Side-chain changes in a nanobody against a winged helix-turn-helix protein

The starting design was a 118-residue nanobody, modelled against a winged helix-turn-helix domain-containing protein from an Actinomycetes bacterium. Its CDR3 lay along a strand near the target's N-terminus and reached onto the adjacent helix.

Target sequence: MDGQSAELTPTEFKLLYTLAQQPGRVATRDELLQKIWGRRETHRDRTVDVFVGRLRDKIDRRASKHTFVQTRYGVGYKLEAVPK

Starting nanobody: QVQLVESGGGLVQPGGSLRLSCAASGFTGIFDLTNWYRQVPGQGLEWVTSINSGGNTSYADSVKGRFTVSRDNPKSTVSLQMNSLKPEDTGVYYCMALNDGDYYSLHWGQGTQVTVSS

Predicted starting complex, target first:
């Protein structure tokens, strides 16, 4: 495995924890907004996308062999290890 | 300086059993989440099972009824009992843990080989 530790902010941790509880299941942006920020998606709300980007910077860009945070375009995000 | 170490892998015949362990060094608490993944040669990592700090478990459909994840809190160890093993269970098994302790962190183990072949 990539074998790397990563330190996360509280929000990044909560995002990762939410995705990791049901790996492979796509969590919608609305579900993530509700669970992590306590609100419903509004027009052009990019909060989830911004924090997914930050999580990817710490996990996927540092990993040598796999990426873990996957996009289901138009729907949301999931945790799934895919070879780089 | 938390390190996860998997152990318990080996060679077994189809129908056999193995018990894997994920032990932490440098950590004596309970991880918020521990996931098991496996990697089959030529494929990506597949999620196998999860256990959270409350003891709630979940399983991939491919292992339900055959695998059981459990936690030994005094030893800071998560175990994976694998029964009725099949050739398709062959792979390197990794544990991954999320920790909300001194700081929010993610840790991976180095992996342990499981080979199921006749």
């Amino acid at each position: 495995m990539d074998g790397q530790s990563a330190e996360l902010t509280p929000t990044e941790f909560k995002l990762l924890y939410t995705l990791a509880q049901q790996p492979g299941r796509v969590a919608t942006r609305d579900e993530l907004l509700q669970k992590i920020w306590g609100r419903r998606e509004t027009h052009r709300d990019r909060t989830v996308d911004v924090f997914v980007g930050r999580l990817r910077d710490k996990i996927d860009r540092r990993a040598s062999k796999h990426t873990f945070v996957q996009t289901r375009y138009g729907v949301g995000y999931k945790l799934e290890a895919v070879p780089k | 300086q938390v390190q996860l170490v998997e152990s318990g892998g080996g060679l077994v015949q189809p129908g056999g059993s193995l018990r894997l362990s994920c032990a932490a060094s440098g950590f004596t608490g309970i991880f918020d989440l521990t996931n098991w993944y496996r990697q089959v040669p030529g494929q990506g990592l597949e999620w196998v099972t999860s256990i959270n700090s409350g003891g709630n478990t979940s399983y991939a459909d491919s292992v339900k009824g055959r695998f059981t994840v459990s936690r030994d809190n005094p030893k800071s160890t998560v175990s994976l009992q694998m029964n009725s093993l099949k050739p398709e269970d062959t792979g390197v098994y990794y544990c991954m843990a999320l920790n909300d302790g001194d700081y929010y962190s993610l840790h991976w183990g180095q992996g342990t080989q499981v080979t199921v072949s006749s």

Residues are numbered sequentially along each chain, not by an antibody scheme. In CDR3, Y104 and L106 formed backbone hydrogen bonds with target L8 and A6, respectively, while L98 rested on target F13, L16 and Y17. CDR1 residues D32 and L33 met the same helix, and framework residues L45, W47, Y94 and W108 touched the target's loops. All structures and binding outcomes here were computed, not measured. Each step changed the parent, meaning the best design up to that point.

1. Summary for D32->Q/N35->R/L98->N/Y104->L: a large predicted setback. The variant could not be placed reliably on the target. In the parent, D32, L98 and Y104 all touched target F13, so a polar residue at 98 and the loss of the ring at 104 may have weakened that hydrophobic patch. The parent was kept.

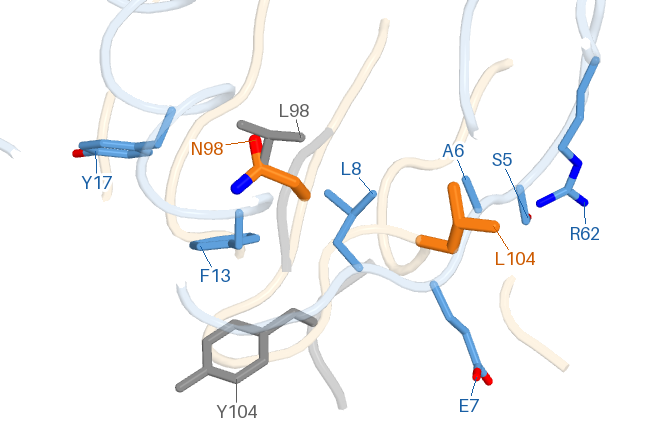
Y104->L and L98->N laid onto the parent's pose near target L8, F13 and Y17, with old side chains gray, new ones orange and target residues blue. In every panel, a dashed line is a polar contact in that particular model; the description keeps to bonds found in a majority of the models.

2. Predicted binding after D32->W/L33->F/N52->M/L106->F: about unchanged. W32 lost steady contact with target F13 and Y17, F33 kept the leucine's partners, and M52 settled against target Q21. F106 retained the backbone bond to target A6 and spread along that strand, but left target L16. Gains and losses may have cancelled, and the changes were not carried forward.

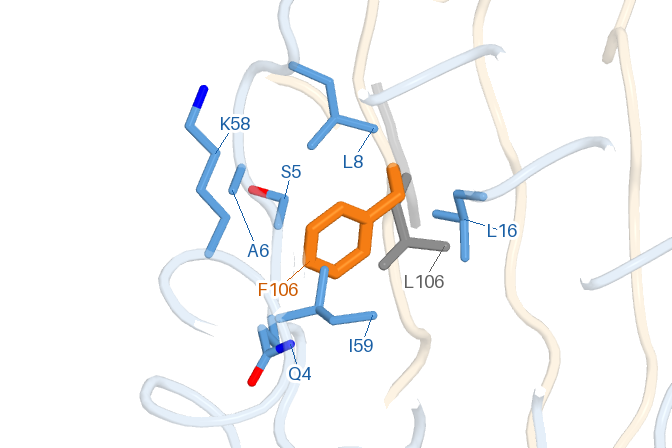
L106->F beside target Q4, S5, A6, L8, L16 and I59.

3. The L33->M/L98->F/N99->L/Y103->P variant was predicted to be strongly detrimental. No dependable binding position emerged. Phenylalanine may have crowded the place where L98 met the target helix, or proline, replacing a tyrosine that lay on target E7, may have distorted CDR3 beside its backbone pairing.

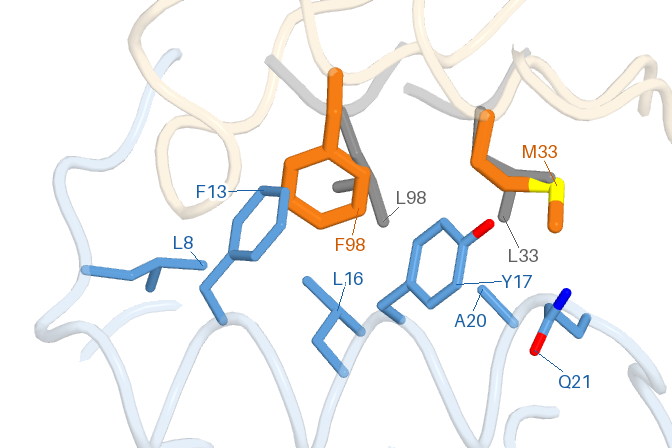
L98->F and L33->M on the parent's pose, near target F13, L16, Y17 and A20.

4. Variant L33->E/L98->T/Y103->I/H107->Y was annotated as sharply lowering predicted affinity. Its placement was uncertain. Both leucines had covered the target helix around Y17, a surface that a charged glutamate and a short, polar threonine would probably suit less well. The histidine that had hydrogen-bonded to target S5 was also gone.

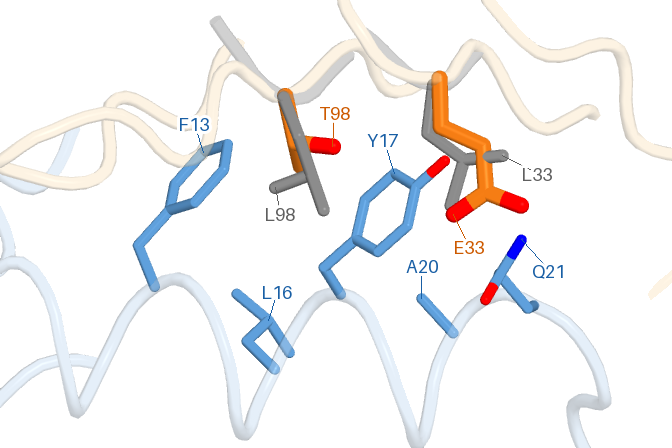
L98->T and L33->E on the parent's pose, near target F13, Y17, A20 and Q21.

5. Summary for S50->E: a large setback in predicted binding. Serine had only grazed target A20 and P23, yet this change alone left the nanobody without a reliable position. A plausible inference is that the longer, charged side chain found neither room nor a countercharge beside those nonpolar residues.

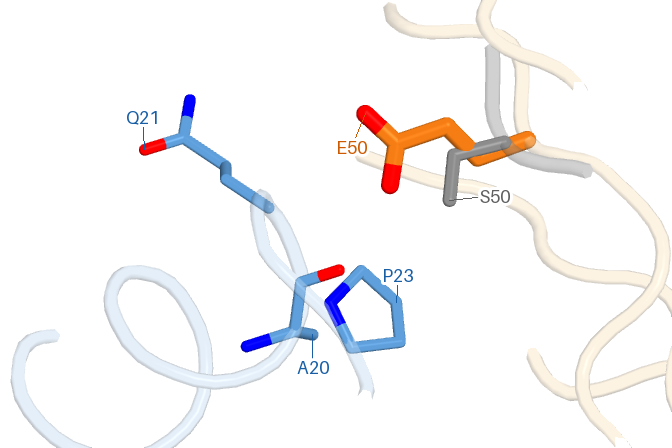
S50->E beside target A20, Q21 and P23.

6. Modelled binding after S50->T/L98->N/N99->V/Y104->F: greatly reduced. The complex was too uncertain for new contacts to be read. Asparagine again put an amide where L98 had met target F13, L16 and Y17, a likely cost, though not one separable from the other changes.

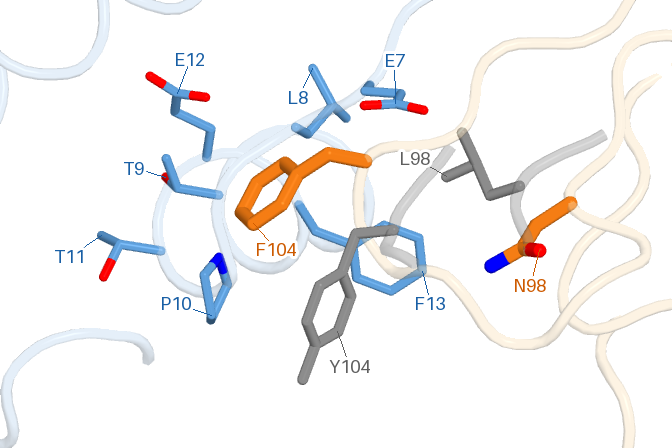
Y104->F and L98->N on the parent's pose, near target L8, P10 and F13.

7. For S58->L/N99->L/L106->N, the computed verdict was strongly detrimental. The variant found no convincing fit. Binder S58 and N99 had been marginal contacts, whereas L106 had nestled against target L16 and I59. Placing a polar amide among those aliphatic side chains was the most evident liability.

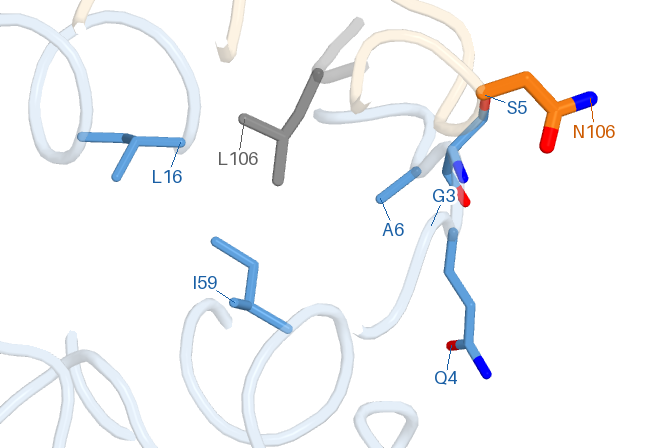
L106->N on the parent's pose, near target A6, L16 and I59.

8. Variant D32->F/D100->L/Y104->F was predicted to lower affinity sharply. All three original residues had touched target F13, and each replacement was more hydrophobic, yet no trustworthy arrangement resulted. The old contacts did not explain the loss. The starting design remained the parent.

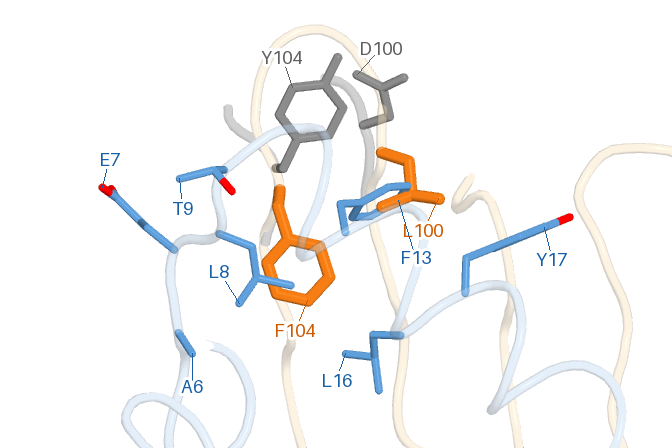
Y104->F and D100->L on the parent's pose, near target L8, F13 and Y17.

9. Summary for D100->K: a predicted improvement. Lysine lay against target F13, as aspartate had, and binder W108 gained a backbone hydrogen bond to target S5. A long, positively charged side chain generally suits an aromatic face better than a carboxylate does, which may account for the gain. This variant became the parent.

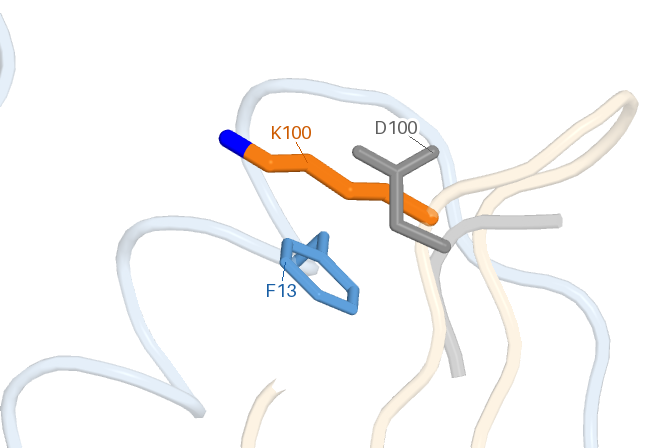
D100->K beside target F13.

10. Expected binding after K100->D/Y104->F/L106->V: greatly reduced. D100 still touched target F13, F104 kept the tyrosine's contacts, and V106 held the backbone bond to target A6 while touching target L8, L16 and I59. Binder W108 came away from target G3 and F68, and its backbone bond moved from target S5 to Q4. Undoing step 9 probably contributed, and the shorter valine may have too.

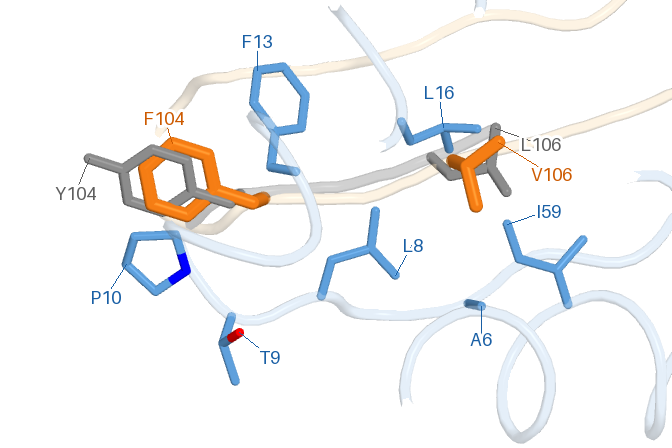
Y104->F and L106->V beside target A6, L8, F13, L16 and I59.

11. The S58->R/Y103->T/Y104->F/L106->M variant was predicted to be beneficial. Where serine had scarcely reached target Q21, R58 hydrogen-bonded to that residue's backbone and leaned on target Q22. T103 and F104 preserved the existing contacts, and M106 reached target I59 as well as L16. Binder H107 bonded to target S5, while W108 shifted its backbone bond to target Q4. The longer reach of arginine and methionine may have helped, but neither was tested alone. All four changes were carried forward.

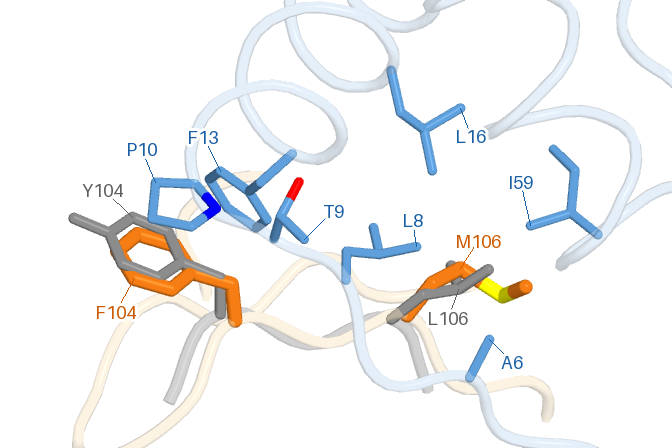
Y104->F and L106->M beside target A6, L8, F13, L16 and I59.

12. Variant R58->S/L98->R/F104->I was annotated as strongly affinity-lowering in the prediction. It had no well-defined position on the target. The changes removed the arginine that had bonded to target Q21, put a charge where L98 had met the hydrophobic helix face, and took away the ring beside target P10 and F13. Any of these could have contributed.

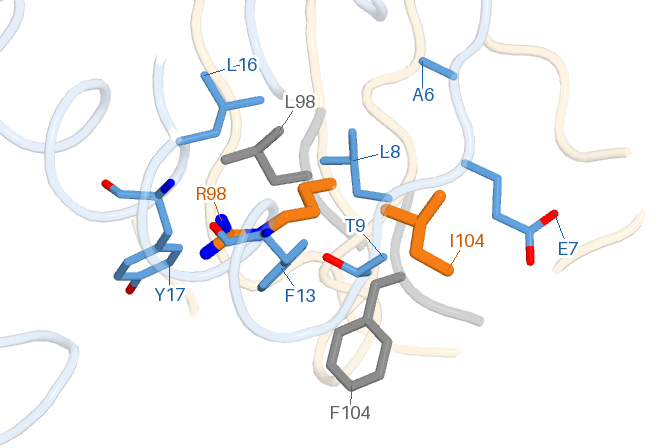
F104->I and L98->R on the parent's pose, near target L8, F13, L16 and Y17.

13. Summary for L98->Y/N99->H/F104->G/S105->T: a major predicted setback. The binding mode was unresolved. Glycine offered nothing to replace the ring that had covered target L8, P10 and F13, and tyrosine may have been too bulky for the leucine's place on the target helix.

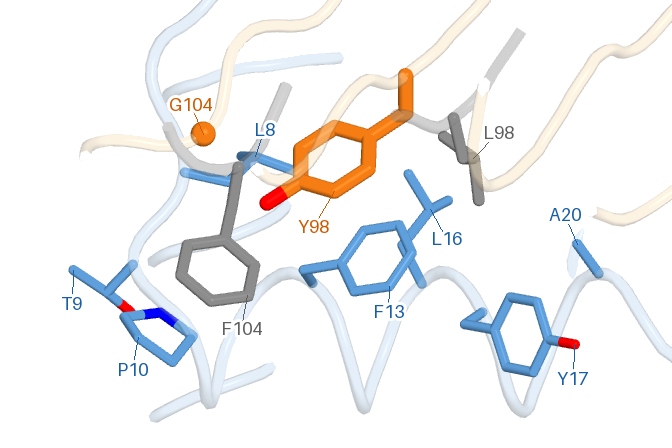
F104->G and L98->Y beside target L8, P10, F13, L16 and Y17.

14. Predicted binding after L33->I: reduced. Isoleucine kept the parent's contacts with target Y17 and A20 and added target Q21, so the contacts did not explain the decline. Branching nearer the backbone may have fitted less comfortably. Leucine was retained.

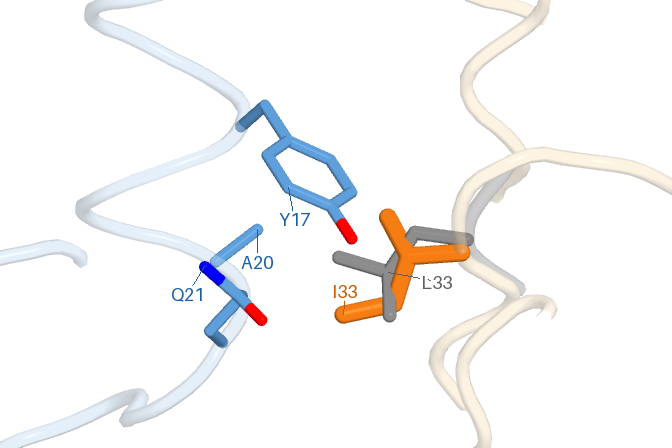
L33->I beside target Y17, A20 and Q21.

15. For D32->A/N99->Q/S105->A, the computed verdict was beneficial. A32 stayed on target Y17 but left target F13, Q99 and A105 remained peripheral, and binder L45 lost a backbone hydrogen bond to target H66. These contacts gave no clear reason for the gain, although removing a carboxylate beside aromatic residues may have lowered the cost of excluding water. The variant became the parent.

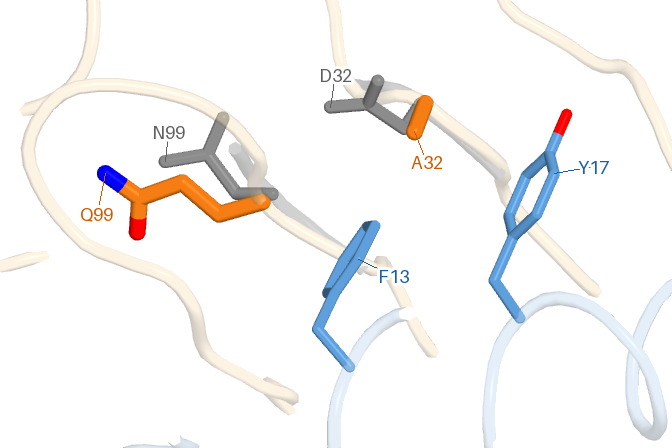
D32->A and N99->Q beside target F13 and Y17.

16. Variant T103->R/F104->Y/M106->A was predicted to have much lower affinity. R103 formed a salt bridge with target E7, and Y104 matched the phenylalanine's contacts. A106 kept the backbone bond to target A6 but no longer reached target L16 or I59. The lost hydrophobic packing probably outweighed the new charge pair.

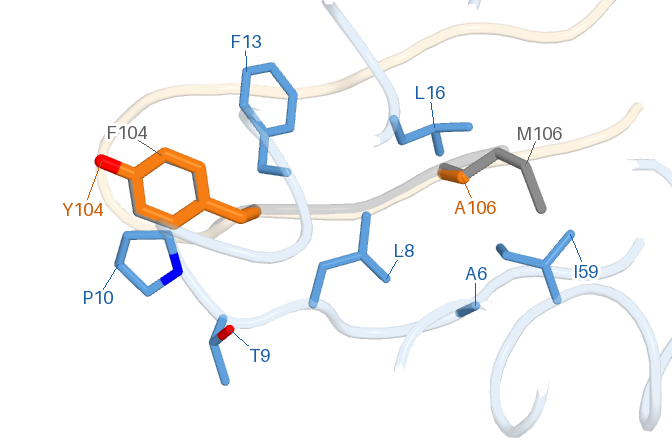
F104->Y and M106->A beside target A6, L8, F13, L16 and I59.

17. Summary for N35->S/N52->D/R58->W/F104->G: a predicted setback. D52 gained a hydrogen bond to target Y17, while W58 lay on target Q21 and Q22 without the arginine's hydrogen bond. G104 lost the ring's packing and the backbone bond to target L8. Binder M106 came off target A6 and L16, and binder D102 approached the like-charged target E7. This suggested that CDR3 had slipped along the strand, possibly for want of its aromatic anchor.

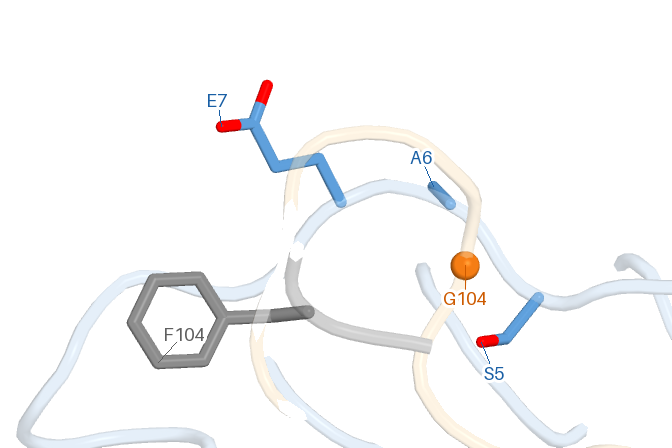
F104->G near target S5, A6 and E7, with the parent laid onto the variant's pose.

18. Modelled binding after S50->G/L98->F/F104->L/M106->G: greatly reduced. No reliable complex was obtained. The main hydrophobic contacts of CDR3 were all altered together, so the cause could not be assigned, though glycine at 106 had no side chain to offer target L16 and I59.

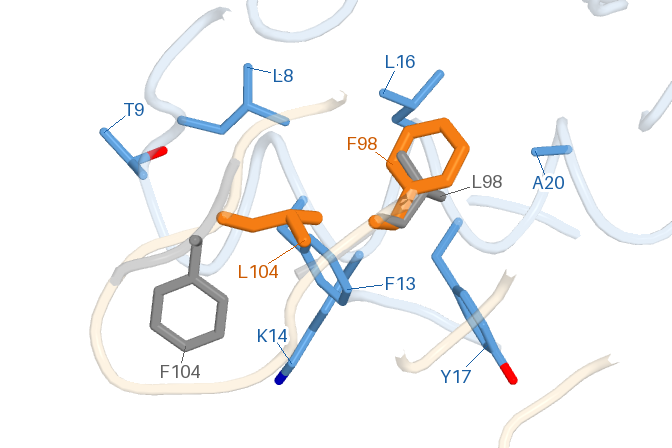
F104->L and L98->F on the parent's pose, near target L8, F13, L16 and Y17.

19. The F104->S/A105->S/M106->L variant was predicted to be strongly detrimental. L106 reproduced the methionine's contacts, and S105 stayed marginal. S104 kept the backbone bond to target L8 and still touched target F13, but lost target P10, while binder L98 came away from target F13. Thinner packing without the ring was the likeliest cause, and the parent was kept.

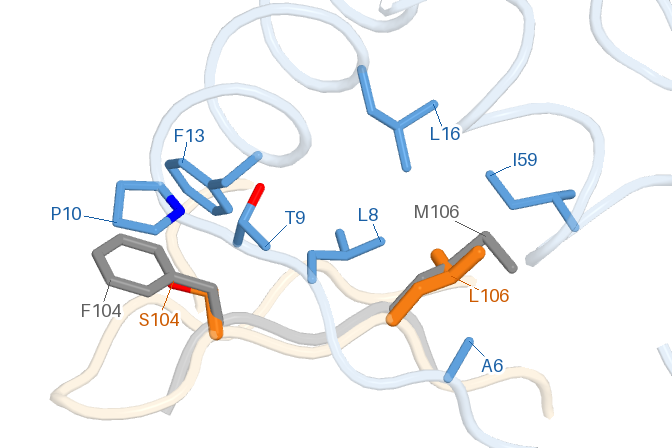
M106->L and F104->S beside target L8, P10, F13, L16 and I59.

The best design came from step 15 and carried D32->A/S58->R/N99->Q/D100->K/Y103->T/Y104->F/S105->A/L106->M. Its interface was modelled with confidence, and its predicted binding was far better than that of the starting design.

Final nanobody: QVQLVESGGGLVQPGGSLRLSCAASGFTGIFALTNWYRQVPGQGLEWVTSINSGGNTRYADSVKGRFTVSRDNPKSTVSLQMNSLKPEDTGVYYCMALQKGDTFAMHWGQGTQVTVSS

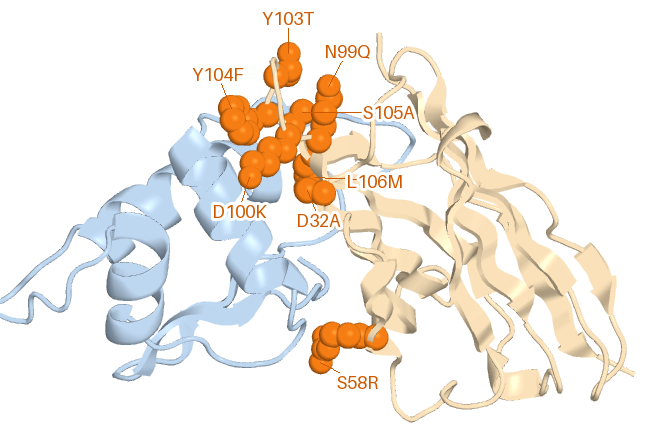
The final complex, with the target pale blue, the nanobody pale orange and side chains that differ from the start shown as orange spheres.

The predictions favored a CDR3 that paired its backbone with target A6 and L8 and laid hydrophobic side chains on the neighboring helix. Binder positions 98, 104 and 106 appeared to carry this interface. Position 98 did best as leucine against target F13, L16 and Y17: every variant replacing it lacked a reliable fit, although each had other changes too. Position 104 favored phenylalanine or tyrosine over target L8, P10 and F13. Position 106 favored a sizeable nonpolar residue near target L16 and I59, such as methionine or leucine, with phenylalanine apparently tolerated.

Around that core, single changes in the binder supported lysine over aspartate at 100, leucine over isoleucine at 33, and serine over glutamate at 50. Arginine at 58 and alanine at 32 were favored only as parts of combined changes. The predictions argued against polar or aromatic residues at 98, small or aliphatic residues at 104, and small or polar residues at 106. Variants that gained a salt bridge or hydrogen bond while giving up this core packing were still predicted to bind less well.